The target is a CYTH domain-containing protein from Clostridia, possibly just one domain of it. The site considered here is a stretch of β-strands and neighboring loops, with both hydrophobic and charged side chains.

Target sequence: MKKTQIEIERKFIIEKPSLELLSTLDGYTESDIVQTYLSSEMRVTHRIRARSFRGVTVYTETKKTRVDKLSAIEEERKIDKVEYERLASLIAEGTRPIIKKRITLPYGDWLLEIDIYPEWTRTAILEVELASREEKPTFPDFIRVLTEVTGDKRYSNAGMSRAFPEEL

The starting design is a helical minibinder of 75 residues: QFTPKQRRIAKNVLKALEDPFLEAELEAKKSSGSSSDDEEEIFDALMAIAEKVLEATGRSELRDLVEAILRERLQ

Predicted structure:
Amino acid sequence: MKKTQIEIERKFIIEKPSLELLSTLDGYTESDIVQTYLSSEMRVTHRIRARSFRGVTVYTETKKTRVDKLSAIEEERKIDKVEYERLASLIAEGTRPIIKKRITLPYGDWLLEIDIYPEWTRTAILEVELASREEKPTFPDFIRVLTEVTGDKRYSNAGMSRAFPEEL
Amino acid sequence: QFTPKQRRIAKNVLKALEDPFLEAELEAKKSSGSSSDDEEEIFDALMAIAEKVLEATGRSELRDLVEAILRERLQ
Repeated sequence: MKKTQIEIERKFIIEKPSLELLSTLDGYTESDIVQTYLSSEMRVTHRIRARSFRGVTVYTETKKTRVDKLSAIEEERKIDKVEYERLASLIAEGTRPIIKKRITLPYGDWLLEIDIYPEWTRTAILEVELASREEKPTFPDFIRVLTEVTGDKRYSNAGMSRAFPEEL
Repeated sequence: QFTPKQRRIAKNVLKALEDPFLEAELEAKKSSGSSSDDEEEIFDALMAIAEKVLEATGRSELRDLVEAILRERLQ
């Protein structure tokens, strides 16, 4: 079933937290993600994702149309492995798959999504979905924000698939 | 009925319950010709966990919203 929704989020570069400590917290989850970008039009990204947890892999196809710095229209559907492999052969020229570990951690009314990239050893990206542009998220003490990169295309996964930024 | 903030919180609860693995497991049962009792048993188990998370976070009023979202995702 295809799902369409508006996604509003803020994105931050943070110091990489202790994963050993985080793994003891209630609601902690960890999954491995491979994202492959396909050819697309201006302001539209087209990607597939393989997300693995405890030996189970779920495959999705997503088209994301950027509305502004915080928001995008997201159309997503679940696909099977055969379709995933077919689409993966259509990887956009000049891109490489993005490989990351995603940690999710509830904090108050928020869900913290922390992406760990093999290219970086000291920093990570924190994403937080908002209900409105006016919401201001709060973070626990172990999250140290270095800078906000919301809307910075260099730190979008699509942008990083073309040119992965040097670590801060 | 439910505010955007309440919907975000409900969605976050379902994300924290590893929702993609639930979808994979239920889809496999549908493909194998599993009875509807098996699907409802899995759904009930996930709702029981979600209710505990909502209670622990003081958000028990969102139970029906979480249930509605979970049922909609599994269609």

Nothing here is measured in an experiment; all structures and effects on binding are computed. Each mutant makes changes to the best binder so far, called the template, and is compared with it.

## D19P and A56S

Do D19P and A56S leave the binder's affinity intact?

Prediction: No, affinity actually increases. The starting design cannot be placed reliably on the target, whereas this mutant can. Binder P19, in helix 1, makes no consistent contact, and S56, in helix 2, only grazes target D26, so the contacts do not explain the gain. Both changes enter the template.

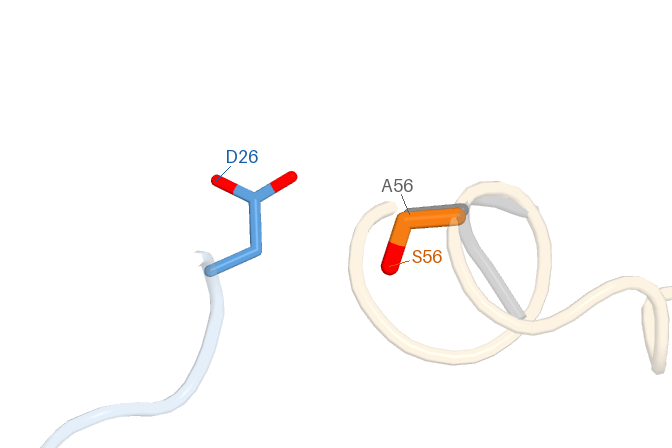
A56S beside target D26, with the old binder laid onto the new pose, the old side chain in gray, the new one in orange and the target in blue. In every panel, a dashed line is a polar contact in that particular model; the text counts only contacts that most of the models share.

## E18V and A24S

What happens to binding when the binder carries E18V and A24S?

Prediction: Binding probably deteriorates. In the template, E18 of helix 1 forms a salt bridge with target R51, hydrogen-bonds to T29 and lies against F53, while binder A24 hardly reaches target V56. The mutant has no dependable placement. Valine's inability to make those polar bonds is a plausible cause, but the two changes are not tested apart. The template stays.

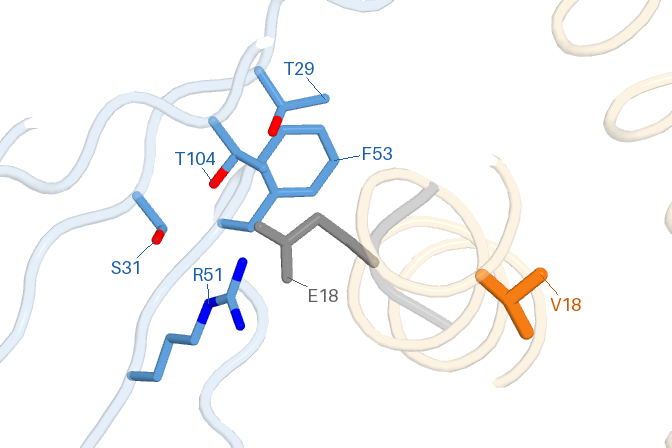
E18V with target T29, R51 and F53.

## K11Y

True or false: relative to the template, K11Y would favor binding.

Prediction: False; binding would be about the same. Neither lysine nor tyrosine at this helix 1 position keeps a contact with the target in this pose, so the aromatic ring seems to have little to add. The template keeps K11.

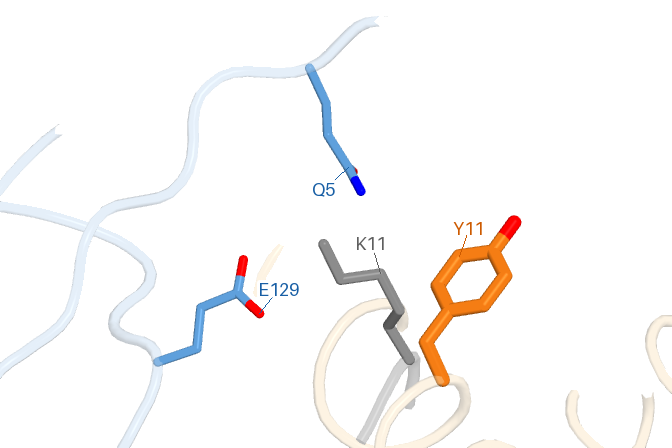
K11Y with target Q5 and E129.

## R8V and N12A

Does the mutant with R8V and N12A bind more tightly than the template?

Prediction: No, binding is essentially unchanged. Binder R8, in helix 1, hydrogen-bonds to the backbone of target D109, pairs with E135 and rests on W110, L130 and A131. Valine retains only the L130 and A131 contacts, while binder A12 meets target L111 as the asparagine does. The pose shifts and binder K5 takes over the arginine's polar bonds, which may compensate. Neither change is kept.

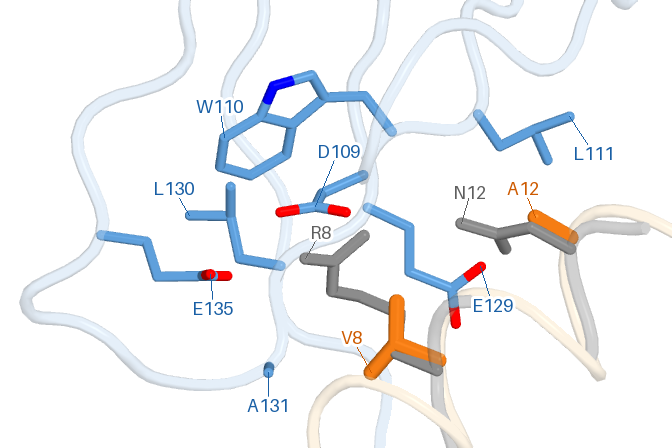
R8V and N12A with target D109, L111, L130, A131 and E135.

## R8E and I9T

For binding, is the mutant with R8E and I9T an upgrade or a downgrade?

Prediction: Neither; a sideways move. Of the arginine's partners, binder E8 retains only target A131, and it sits near the like charge of target E129. Next door in helix 1, T9 preserves the isoleucine's contact with target D109 and adds a hydrogen bond, while binder N12 gains one to that residue's backbone. Gains and losses may cancel, and the template stays.

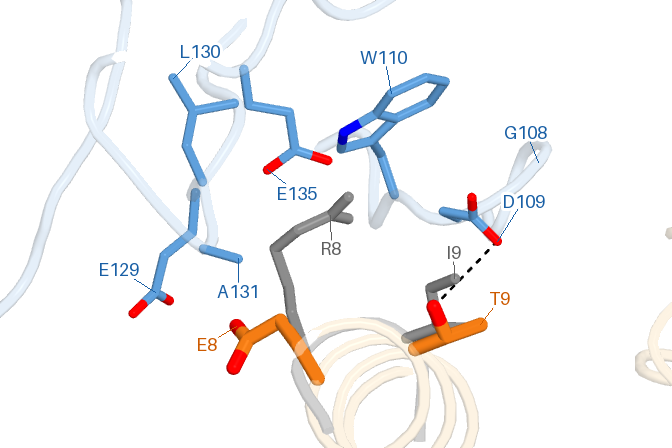
R8E and I9T with target D109, E129, A131 and E135.

## K5R, K15R and E18T

If K5R, K15R and E18T were adopted, would they be worth keeping?

Prediction: No, binding declines with them. All three original helix 1 residues form salt bridges: K5 with target D109, K15 with target E113 and E129, and E18 with target R51. The mutant finds no convincing position on the target. Threonine removes a charge, and the bulkier arginines may fit less well, but no single change can be blamed. All are dropped.

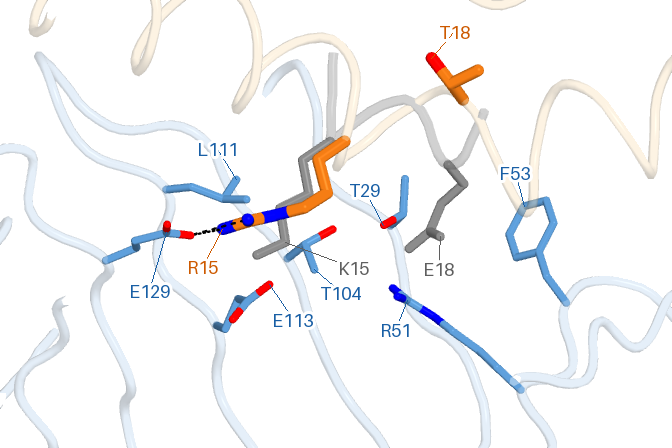
K15R and E18T with target T29, R51, L111, E113 and E129.

## R8E and L22E

Do R8E and L22E leave the binder's affinity intact?

Prediction: No, affinity increases, and by a large margin. Binder L22, in helix 1, only brushes target R54, whereas E22 forms salt bridges with target R51 and K78 and leans on V58. Binder E8 again gives up the arginine's polar bonds and lies near target E129. The pose shifts, bringing binder P19 onto target F53 and separating binder E18 from target R51.

Since R8E brings no gain alongside I9T, the likelier cause is the new acid at position 22 facing a basic patch, though L22E is never tested alone. Both changes enter the template.

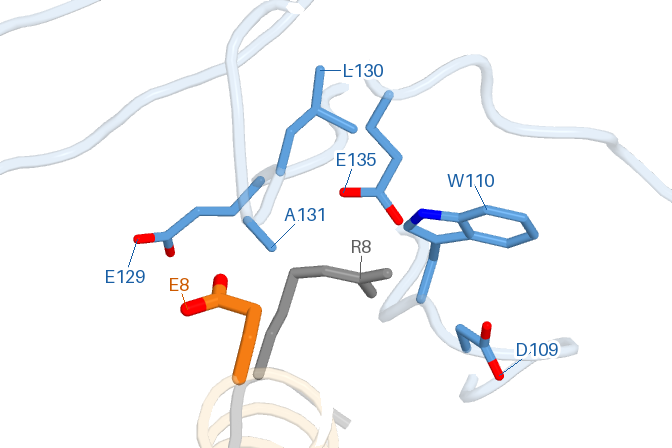
R8E with target D109, E129, A131 and E135.

## A16L and K52H

What happens to binding when the binder carries A16L and K52H?

Prediction: Binding probably deteriorates sharply. Binder A16, in helix 1, sits against target P106, while K52, in helix 2, only skims target D26. The mutant can no longer be positioned with confidence. Leucine may be too large for a space that suits a methyl group, although the histidine could also contribute. The template stays.

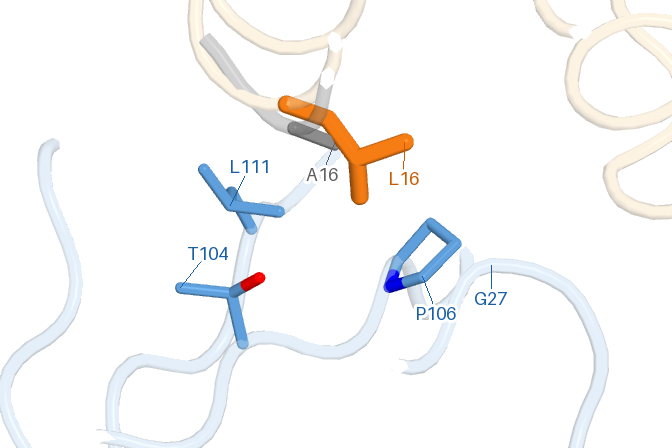
A16L with target G27, T104, P106 and L111.

## R59H

True or false: relative to the template, R59H would favor binding.

Prediction: True. In a binder loop, R59 forms a salt bridge with target D109. Histidine replaces it with hydrogen bonds to D109 and to the backbone of target G108. This change stands alone, so the gain belongs to it; the compact ring probably matches this target loop better than a long, flexible arginine. H59 enters the template.

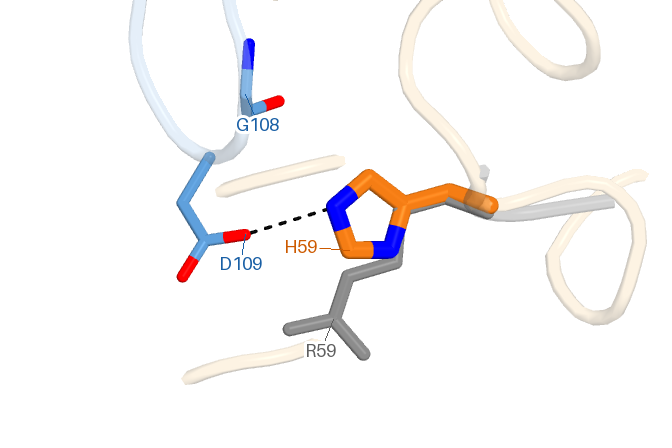
R59H with target G108 and D109.

## E8L and E25D

Does the mutant with E8L and E25D bind more tightly than the template?

Prediction: No, binding is essentially unchanged. Binder L8 removes the like-charge pairing and settles against target E129, L130 and A131. However, binder N12 loses its contacts with target D109 and W110, which may offset any benefit. Neither acid at position 25 of helix 1 engages the target steadily. Both changes are dropped.

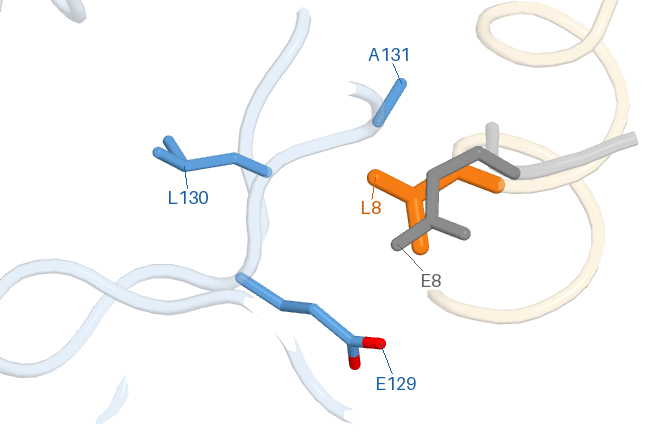
E8L with target E129, L130 and A131.

## E8Q, L26A and V53I

For binding, is the mutant with E8Q, L26A and V53I an upgrade or a downgrade?

Prediction: An upgrade. Binder Q8 lies against target E129, L130 and A131 without the glutamate's charge. Farther along helix 1, A26 still touches target V56. In helix 2, the larger I53 reaches target G27 as well as the valine's partners, D26 and P106. Binder K11 also gains a hydrogen bond to target Q5, and binder E18 pairs again with target R51. Less repulsion and fuller packing may both help, but their shares are unknown. All three changes enter the template.

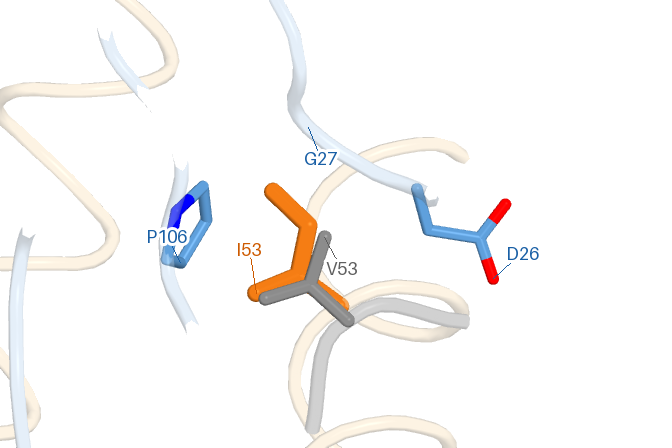
V53I with target D26, G27 and P106.

## K52R

If K52R were adopted, would it be worth keeping?

Prediction: Not especially; binding barely changes. Binder K52 already rests on target D26. Arginine adds a salt bridge there, but binder S56 loses its hydrogen bond to the same aspartate, so one polar interaction appears to replace another. The template keeps K52.

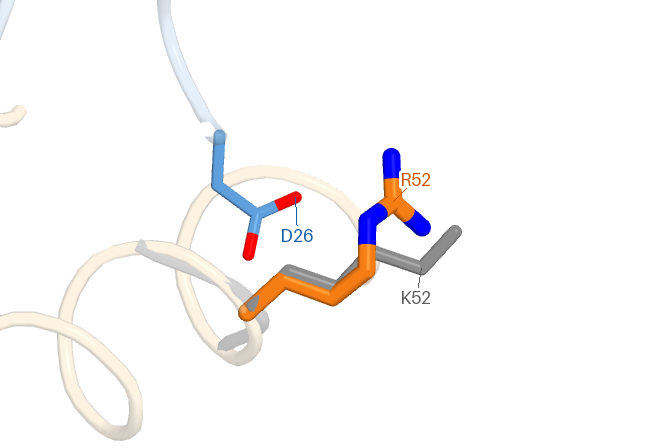
K52R with target D26.

## P19A, E25L and K52R

Do P19A, E25L and K52R leave the binder's affinity intact?

Prediction: Yes, affinity is intact. Binder A19 keeps the proline's contact with target F53 and loses T29, which binder P20 picks up. Binder L25 gives up only a glancing contact with target K78, and R52 repeats the exchange at target D26. These small trades seem to balance, and the template stays.

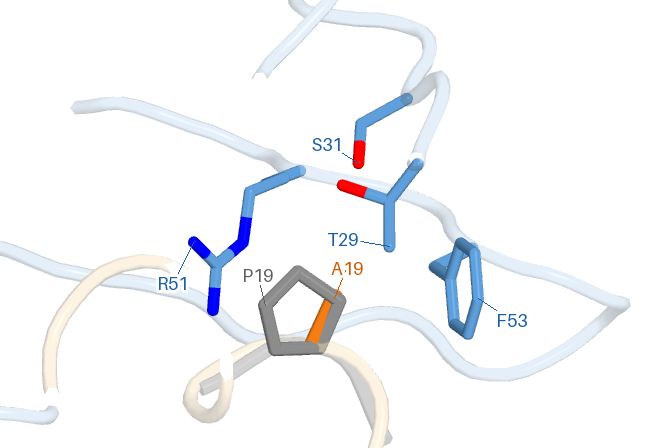
P19A with target T29, S31, R51 and F53.

## Q1G and I9V

What happens to binding when the binder carries Q1G and I9V?

Prediction: Binding probably stays level. The binder's first residue has no lasting contact in either form. Binder V9 meets target D109 just as isoleucine does, suggesting that the extra carbon is dispensable. Neither change is kept.

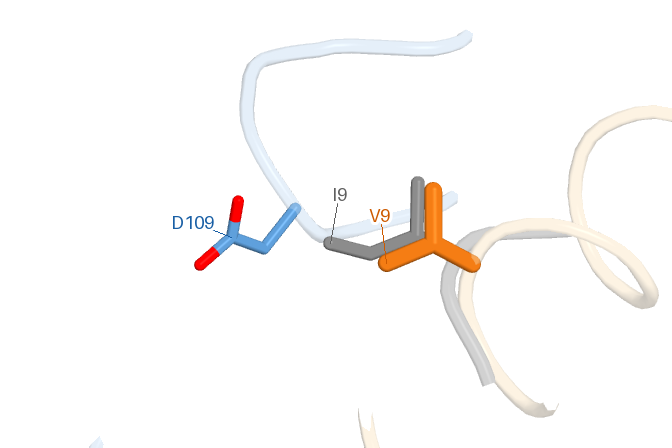
I9V with target D109.

## I9L, E22A and H59S

True or false: relative to the template, I9L, E22A and H59S would favor binding.

Prediction: False; they would disfavor it. Binder L9 still touches target D109, but A22 loses the salt bridge to target R51 and most of its contact with V58. Binder S59 no longer hydrogen-bonds to target D109. The two shortened side chains are the likely causes, consistent with the earlier gains, though their effects are not separated. The template stays.

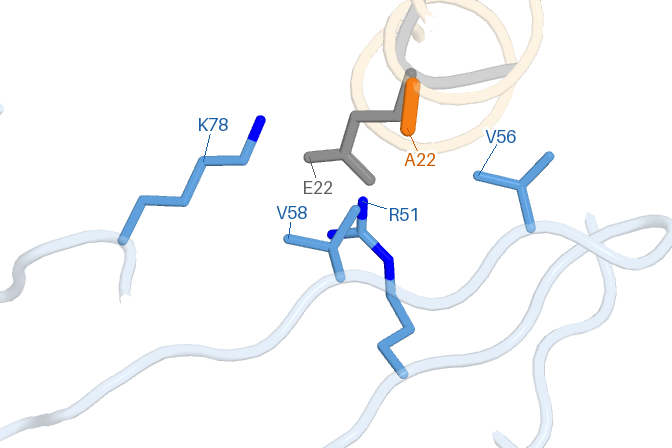
E22A with target R51, V56, V58 and K78.

## E25L and K52R

Does the mutant with E25L and K52R bind more tightly than the template?

Prediction: No, binding is essentially unchanged. Binder L25 loses the glutamate's faint contact with target K78, and binder E22 switches its salt bridge from target R51 to K78. Binder R52 again pairs with target D26 while binder S56 loses its hydrogen bond. Partners are swapped with no apparent net benefit, so neither change is kept.

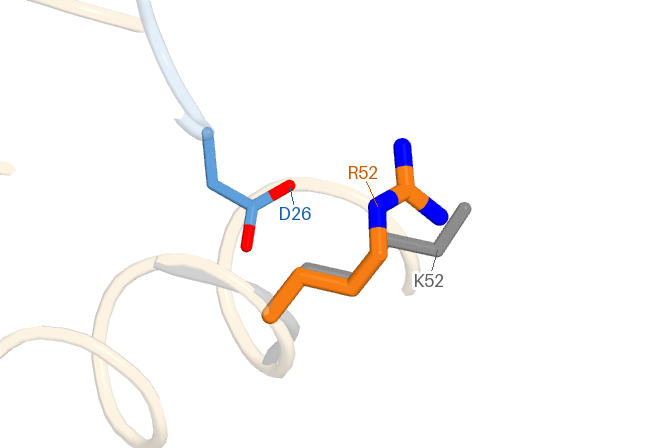
K52R with target D26.

## The best design

Which design comes out ahead?

It is the template formed by the E8Q, L26A and V53I mutant, predicted to bind far better than the starting design and with a confidently modelled interface. Relative to the start, it carries R8Q, D19P, L22E, L26A, V53I, A56S and R59H.

Final sequence: QFTPKQRQIAKNVLKALEPPFEEAEAEAKKSSGSSSDDEEEIFDALMAIAEKILESTGHSELRDLVEAILRERLQ

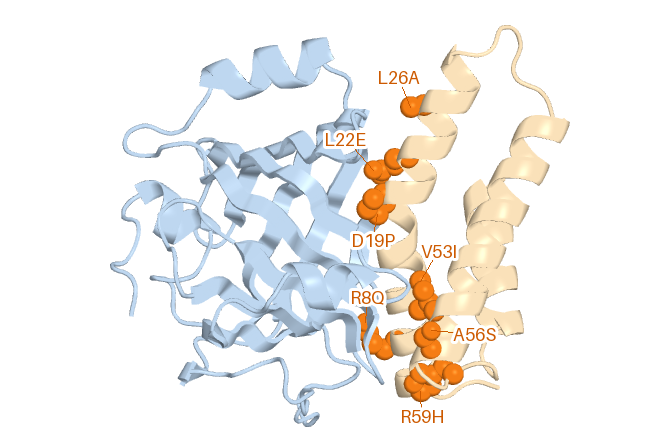
The final complex, with the target in pale blue, the binder in pale orange and the side chains that differ from the start as orange spheres.

## What the target wants

What do the predictions favor in a binder?

They favor a first helix whose charges complement the target's. At one end, binder K5 pairs with target E135, and binder K11 and K15 with target E129. At the other, binder E18 and E22 pair with target R51, and binder E23 with target R54. Between them, compact side chains supply the packing: A16 on target P106, and P19 and P20 on target F53.

On helix 2, the favored design sets hydrophobic I53 and nearby T57 against target P106, with K52 and a small hydrogen-bond donor, S56, at target D26. In the following loop, histidine is preferred to arginine at position 59, facing target D109.

Binder positions 8 and 9 accept varied side chains, with neutral Q8 avoiding a like charge beside target E129. The changes tried at positions 1 and 25 make little predicted difference. The predictions argue against bulk at position 16, removing the acid at 18 or 22, and shrinking H59 to serine, although each warning rests on mutants with more than one change.